Engineer: The target is a FeoA-like domain protein from Bacillaceae, of a family associated with ferrous iron transport. Its site spans strands, loops and adjoining helices, and the binder is a nanobody.

Target sequence: MTLTELKEGESAYITTLEGVQQLVKKRLLHIGLDEGSYVTLHRILPIGGPCLLECSGQMIGIRRKDARKIKVKKI

Starting nanobody: EVQLVESGGGLVQAGDSLRLSCTASGRTSSIALAAWFRQAPGKEREFVSVIRWRSGTTDYADSVRGRFSISADSAKNTVYLQMNSLKPEDTAVYYCAVFLRDPDDPDGLYVGKAHWGQGTQVTVSS

Modelled complex:
Amino acid sequence: MTLTELKEGESAYITTLEGVQQLVKKRLLHIGLDEGSYVTLHRILPIGGPCLLECSGQMIGIRRKDARKIKVKKI
Amino acid sequence: EVQLVESGGGLVQAGDSLRLSCTASGRTSSIALAAWFRQAPGKEREFVSVIRWRSGTTDYADSVRGRFSISADSAKNTVYLQMNSLKPEDTAVYYCAVFLRDPDDPDGLYVGKAHWGQGTQVTVSS
């Protein structure tokens, strides 16, 4: 499943970033978000807005079109 | 970098109103989102409200929808949270956060971490 298919407040592990655009993937890695990271979806902003997710105590905003390419697995 | 200074917290009674302010300085032309989060004692930090800096589009947590209003004054680099009909359950430290647009992305924010203020205490007595 993808990150955007989580319900608000749900948590999951990132399984792959393969489909993510290389510039976005590089910046996710610099933030410390990679395959195996445990993330919580806090909010998907309306009208094509970004996703707000939490990882390791940091709040991260990711535009929706890139978040749709992040694969996750729920516990 | 961007620096945030919150103000407007205090002790009030149930049913009262307060207005929080958060003034940004530094790389303020790069702000994409501004948000309010809150943390009550013994609880996890929770989302309160967000505004998209350029469009003015807003969103609210269900627990505050209809009572709280977020707004921004981009000329003053300030985001506000108007809190009406306050309840004891609204007691928390309120944090301002901003997300900066990526300088290499002409479409605005596509990935970035929040920058936080120090927080302002809001206490609502019954």

How do they meet?

Analyst: Every structure and outcome here is computed, with nothing measured. Numbering runs sequentially along each chain. The binder's CDR3 loop pairs backbone to backbone with target Met59, Gly61 and Arg63 and reaches the helix bearing Arg27. CDR1, CDR2 and the framework cover target Arg43 to Leu52.

Engineer: What happens with Val50Phe, Tyr110Trp and Lys113Trp in the binder?

Analyst: They are expected to hurt. Phe50 adds contact with target Pro46, and Trp113 with target Ile31, Gln58 and Ile60. However, Trp110 loses the tyrosine's hydrogen bonds to target Arg27 and the Arg63 backbone, and the extra packing apparently does not compensate.

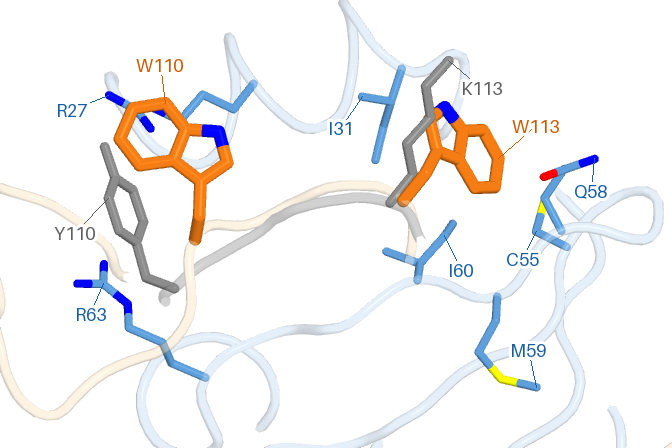
Tyr110Trp and Lys113Trp, with old side chains gray and new ones orange, near target Arg27, Ile31 and Gln58 in blue. These views use one predicted model apiece and draw its polar contacts as dashes; a bond that most other predictions lack is treated as absent in the text.

Engineer: And Tyr110Leu, Gly112Ser and Lys113Tyr, all in CDR3?

Analyst: They are predicted to be tolerated, without gain, so the start remains the current lead. Leu110 trades hydrogen bonds for nonpolar contact with target Leu23 and Val24. Ser112 keeps the backbone bond to target Gly61, and Tyr113 rests against target Ile31.

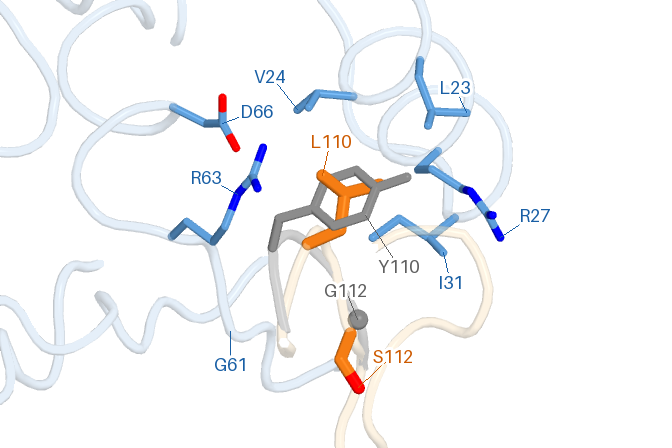
Tyr110Leu and Gly112Ser near target Leu23, Val24 and Gly61.

Engineer: What about Asp59Arg in CDR2, with Tyr110Glu and Gly112Asp?

Analyst: The modelled interaction gets much weaker. Reversing the charge at binder position 59 removes a salt bridge to target Arg43, Glu110 lets go of target Arg27 and Arg63, and the nanobody shifts.

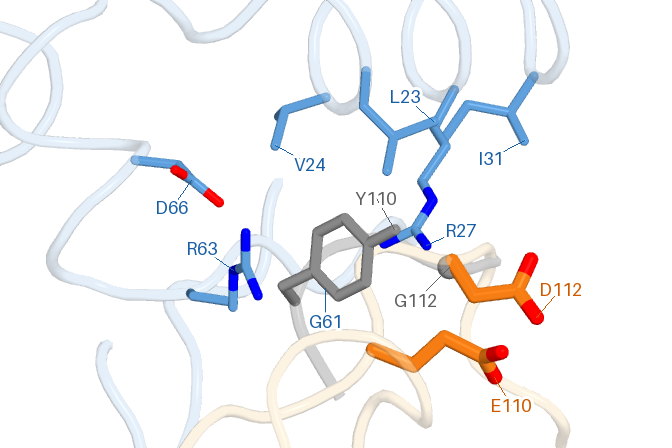
Tyr110Glu and Gly112Asp near target Arg27, Gly61 and Arg63.

Engineer: How does Leu33Ile in CDR1 fare with Tyr110Asp?

Analyst: The pair is computed to be unfavorable. Asp110 forms a salt bridge with target Arg27, but gives up the ring's packing and the backbone bond to target Arg63. Ile33 no longer reaches target Leu45.

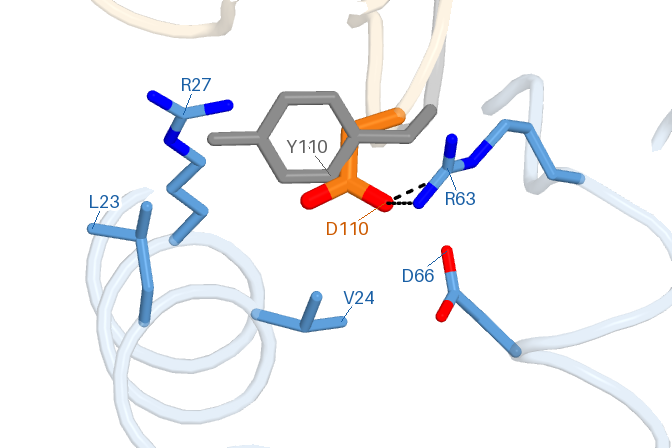
Tyr110Asp near target Arg27 and Arg63.

Engineer: What do Phe99Asp, Gly112Asp and Lys113Arg do in CDR3?

Analyst: They are predicted to be severely damaging. The nanobody cannot be placed reliably, so its new contacts are unknown. Phe99 lies against target Leu52, Met59, Ile60 and Gly61 in the current lead, and burying a charge in that nonpolar patch is plausibly costly.

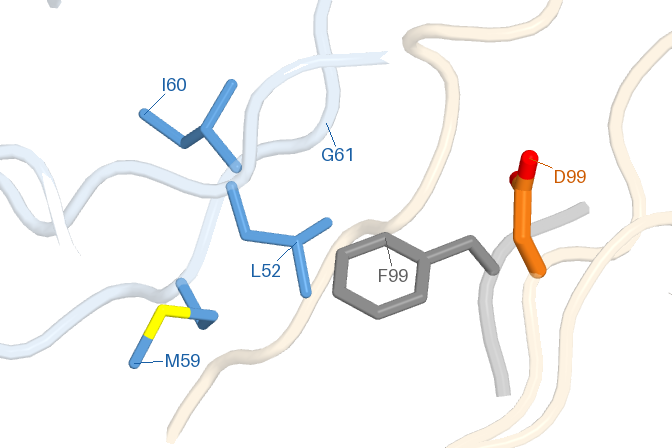
Phe99Asp, with the variant overlaid on the earlier pose, near target Leu52, Met59 and Gly61.

Engineer: And Thr57Tyr in CDR2 with Tyr110Glu?

Analyst: This variant is expected to hurt. Tyr57 settles against target Pro46 and Ile47, but Glu110 only grazes the target, losing the tyrosine's packing and hydrogen bonds. Binder Glu44 also approaches the like-charged target Glu54.

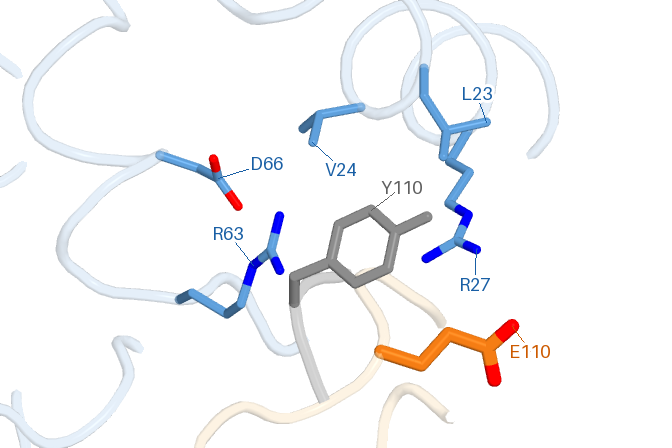
Tyr110Glu near target Arg27 and Arg63.

Engineer: What about Asp102Phe, Tyr110Ala and Ala114Arg in CDR3?

Analyst: The modelled interaction weakens. Phe102 touches target Arg27 but cannot form the salt bridge. The backbone bonds from binder positions 110, 112 and 114 all disappear, suggesting that the loop's pairing with the target comes undone.

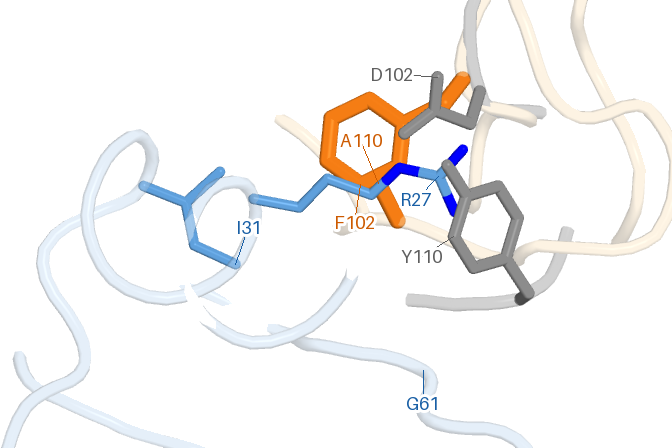
Tyr110Ala and Asp102Phe, with the old binder overlaid on the new pose, near target Arg27, Ile31 and Gly61.

Engineer: How do Asp105Asn and Gly112Arg fare in that loop?

Analyst: They are predicted to be advantageous, and this variant becomes the current lead. Asn105 gives up a salt bridge to target Arg63, while Arg112 keeps the backbone bond to target Gly61. Those contacts do not explain the gain. It may be indirect, since binder Val111 now meets target Val24 and binder Lys113 meets target Gln58.

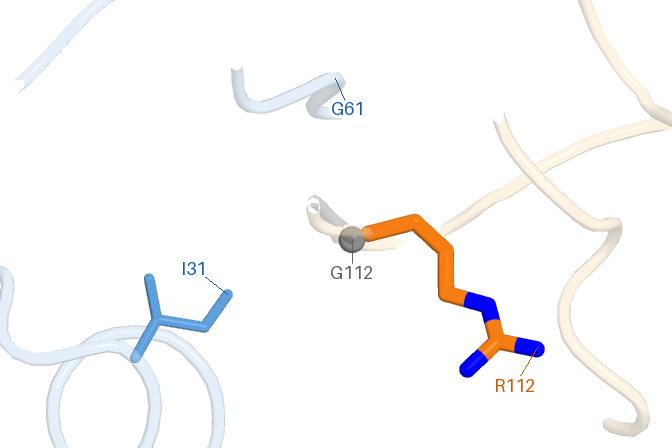
Gly112Arg near target Ile31 and Gly61.

Engineer: From there, what about Arg52Tyr in CDR2 with Asp102Thr?

Analyst: Together they are computed to be unfavorable. Tyr52 hydrogen-bonds to the target backbone at Pro46 instead of Ile47 and loses contact with Leu45. Uncharged Thr102 forfeits the salt bridge to target Arg27.

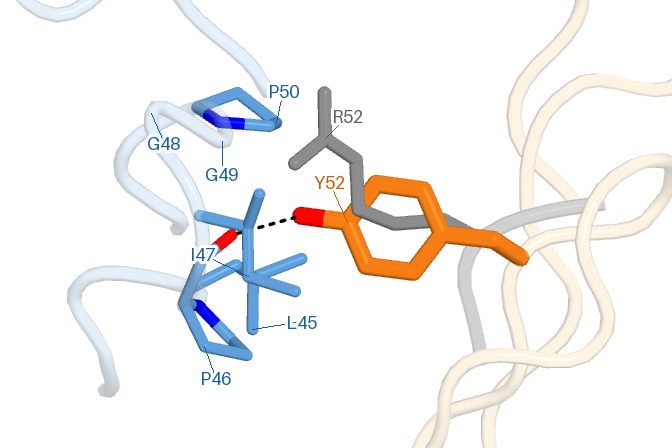
Arg52Tyr near target Leu45, Pro46 and Ile47.

Engineer: And Leu109Phe, Tyr110Phe and Arg112Thr in CDR3?

Analyst: The modelled interaction gets stronger, making this the current lead. Phe109 covers target Pro50 as well as Gly61 and Ile62, which the leucine already touches. Phe110 retains contact with target Leu23 and Arg63, and both it and Thr112 keep their backbone bonds. The ring at 109 may fill the surface better, though its share is not isolated.

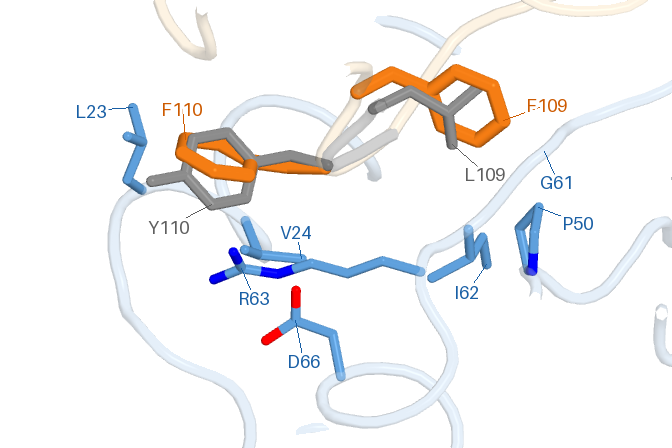
Tyr110Phe and Leu109Phe near target Leu23, Pro50, Ile62 and Arg63.

Engineer: What do Phe99Tyr and Phe109Tyr do?

Analyst: They are expected to hurt badly. Tyr99 keeps the phenylalanine's contacts and adds target Ile60, while Tyr109 loses target Ile62. Such modest changes hardly explain the drop, but burying hydroxyl groups without hydrogen-bond partners might.

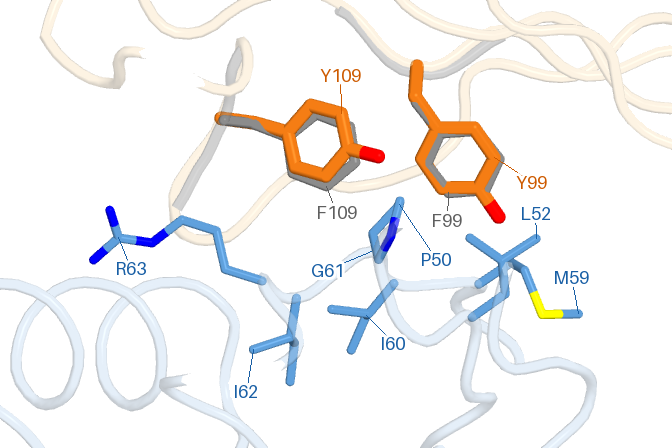
Phe99Tyr and Phe109Tyr near target Pro50, Leu52, Met59 and Ile62.

Engineer: And Phe99Ile with Phe109Leu?

Analyst: That pair is computed to be strongly unfavorable. Ile99 only skims the patch around target Leu52 and Met59. Leu109 gains a backbone bond to target Arg63 but leaves Gly61 and Ile62. The smaller side chains probably cover this surface less well.

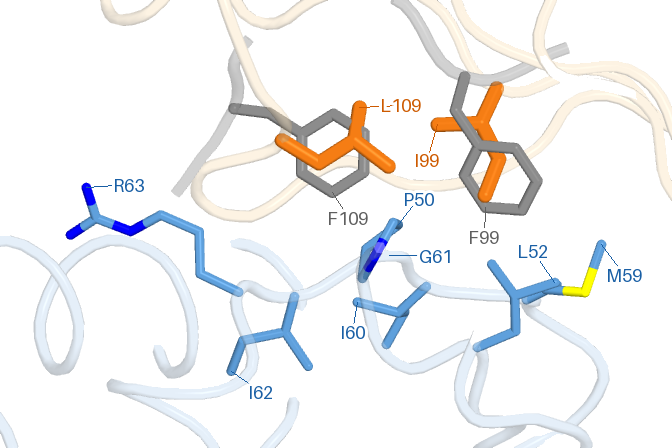
Phe109Leu and Phe99Ile near target Pro50, Leu52, Met59 and Gly61.

Engineer: What about Arg52Leu, Phe109Pro and Lys113Leu?

Analyst: These are predicted to be damaging. Leu52 and Leu113 exchange hydrogen bonds, to target Pro46 and Gln58 respectively, for packing. Pro109 sits by target Leu23 and Val24 while binder Phe110 moves onto target Pro50 and Gly61, suggesting a rearranged loop.

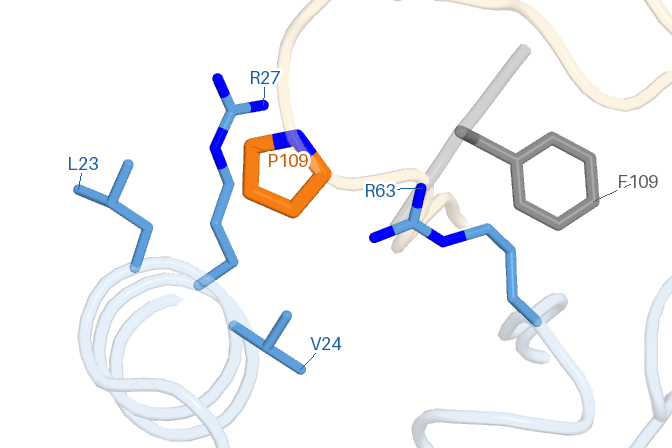
Phe109Pro, with the old binder overlaid on the new pose, near target Leu23 and Val24.

Engineer: How do Arg52Trp and Asp102Pro fare?

Analyst: The modelled interaction becomes far weaker. Trp52 lies against target Leu45 and Pro46 but lacks the arginine's hydrogen bond. Pro102 makes no lasting contact, so the salt bridge to target Arg27 goes, and its rigidity may also distort CDR3.

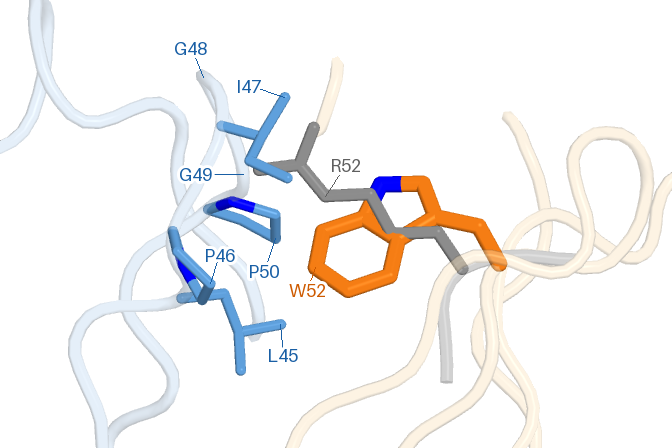
Arg52Trp near target Leu45 and Pro46.

Engineer: And Asp102Tyr with Phe109Ser?

Analyst: They are expected to hurt greatly. Tyr102 offers target Arg27 packing in place of an opposite charge. Small, polar Ser109 loses the ring's contacts with target Pro50, Gly61 and Ile62.

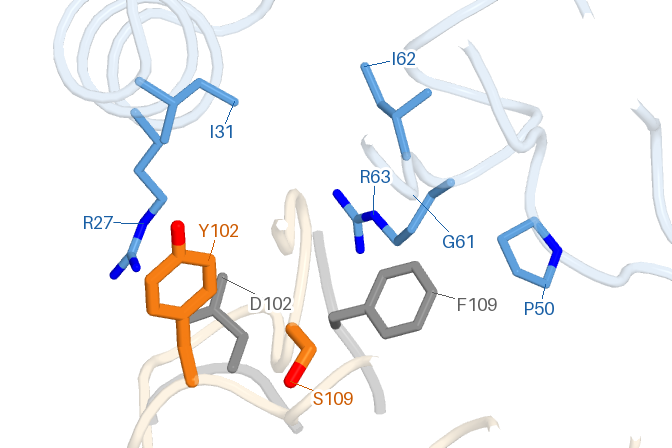
Phe109Ser and Asp102Tyr near target Arg27, Pro50 and Ile62.

Engineer: What about Phe110Ile and Lys113Tyr?

Analyst: They are expected to help, and the variant becomes the current lead. Ile110 touches target Val24 instead of Leu23 while keeping its packing and backbone bond with target Arg63. Tyr113 loses the lysine's hydrogen bond to target Gln58 and only brushes the surface. A better fit at 110 is plausible, but the two effects cannot be separated.

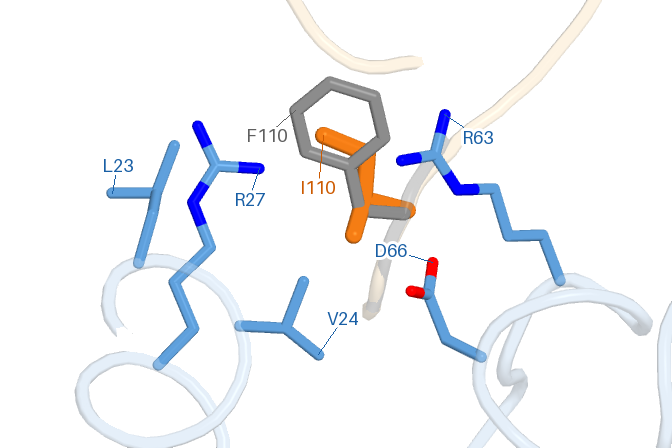
Phe110Ile near target Leu23, Val24 and Arg63.

Engineer: Which design is best overall?

Analyst: That last one, whose modelled interaction is confidently placed and much stronger than the start's. It carries Asp105Asn, Leu109Phe, Tyr110Ile, Gly112Thr and Lys113Tyr.

Final nanobody: EVQLVESGGGLVQAGDSLRLSCTASGRTSSIALAAWFRQAPGKEREFVSVIRWRSGTTDYADSVRGRFSISADSAKNTVYLQMNSLKPEDTAVYYCAVFLRDPDNPDGFIVTYAHWGQGTQVTVSS

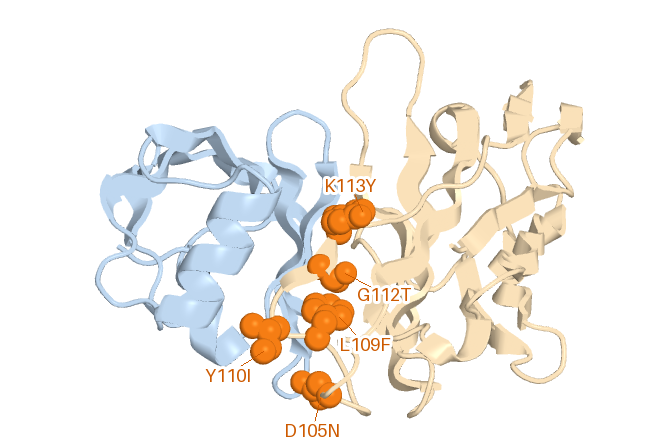
The final complex, with the target pale blue, the binder pale orange and side chains that differ from the start as orange spheres.

Engineer: What does this target want from a binder?

Analyst: Replacements always come in groups here, so preferences at single positions are inferences. The predictions favor a CDR3 whose backbone at 110, 112 and 114 pairs with target Arg63, Gly61 and Met59. Alongside, they favor binder Phe99 over target Leu52 and Met59, and binder Phe109 over target Pro50 and Ile62. Binder position 110 suits a medium to large nonpolar side chain such as isoleucine or phenylalanine, while 112, which bonds through its backbone, accepts serine, arginine or threonine.

They also favor keeping the salt bridges from binder Asp102 to target Arg27 and from binder Asp59 to target Arg43. Binder Leu33 and Val50 add nonpolar cover on target Leu45, as framework Phe37 and Trp116 do on target Met59.

In the binder, the predictions argue against acids at 99, 110 or 112, tryptophan or alanine at 110, smaller or hydroxyl-bearing substitutes for Phe99 and Phe109, and replacing Arg52 or Asp102.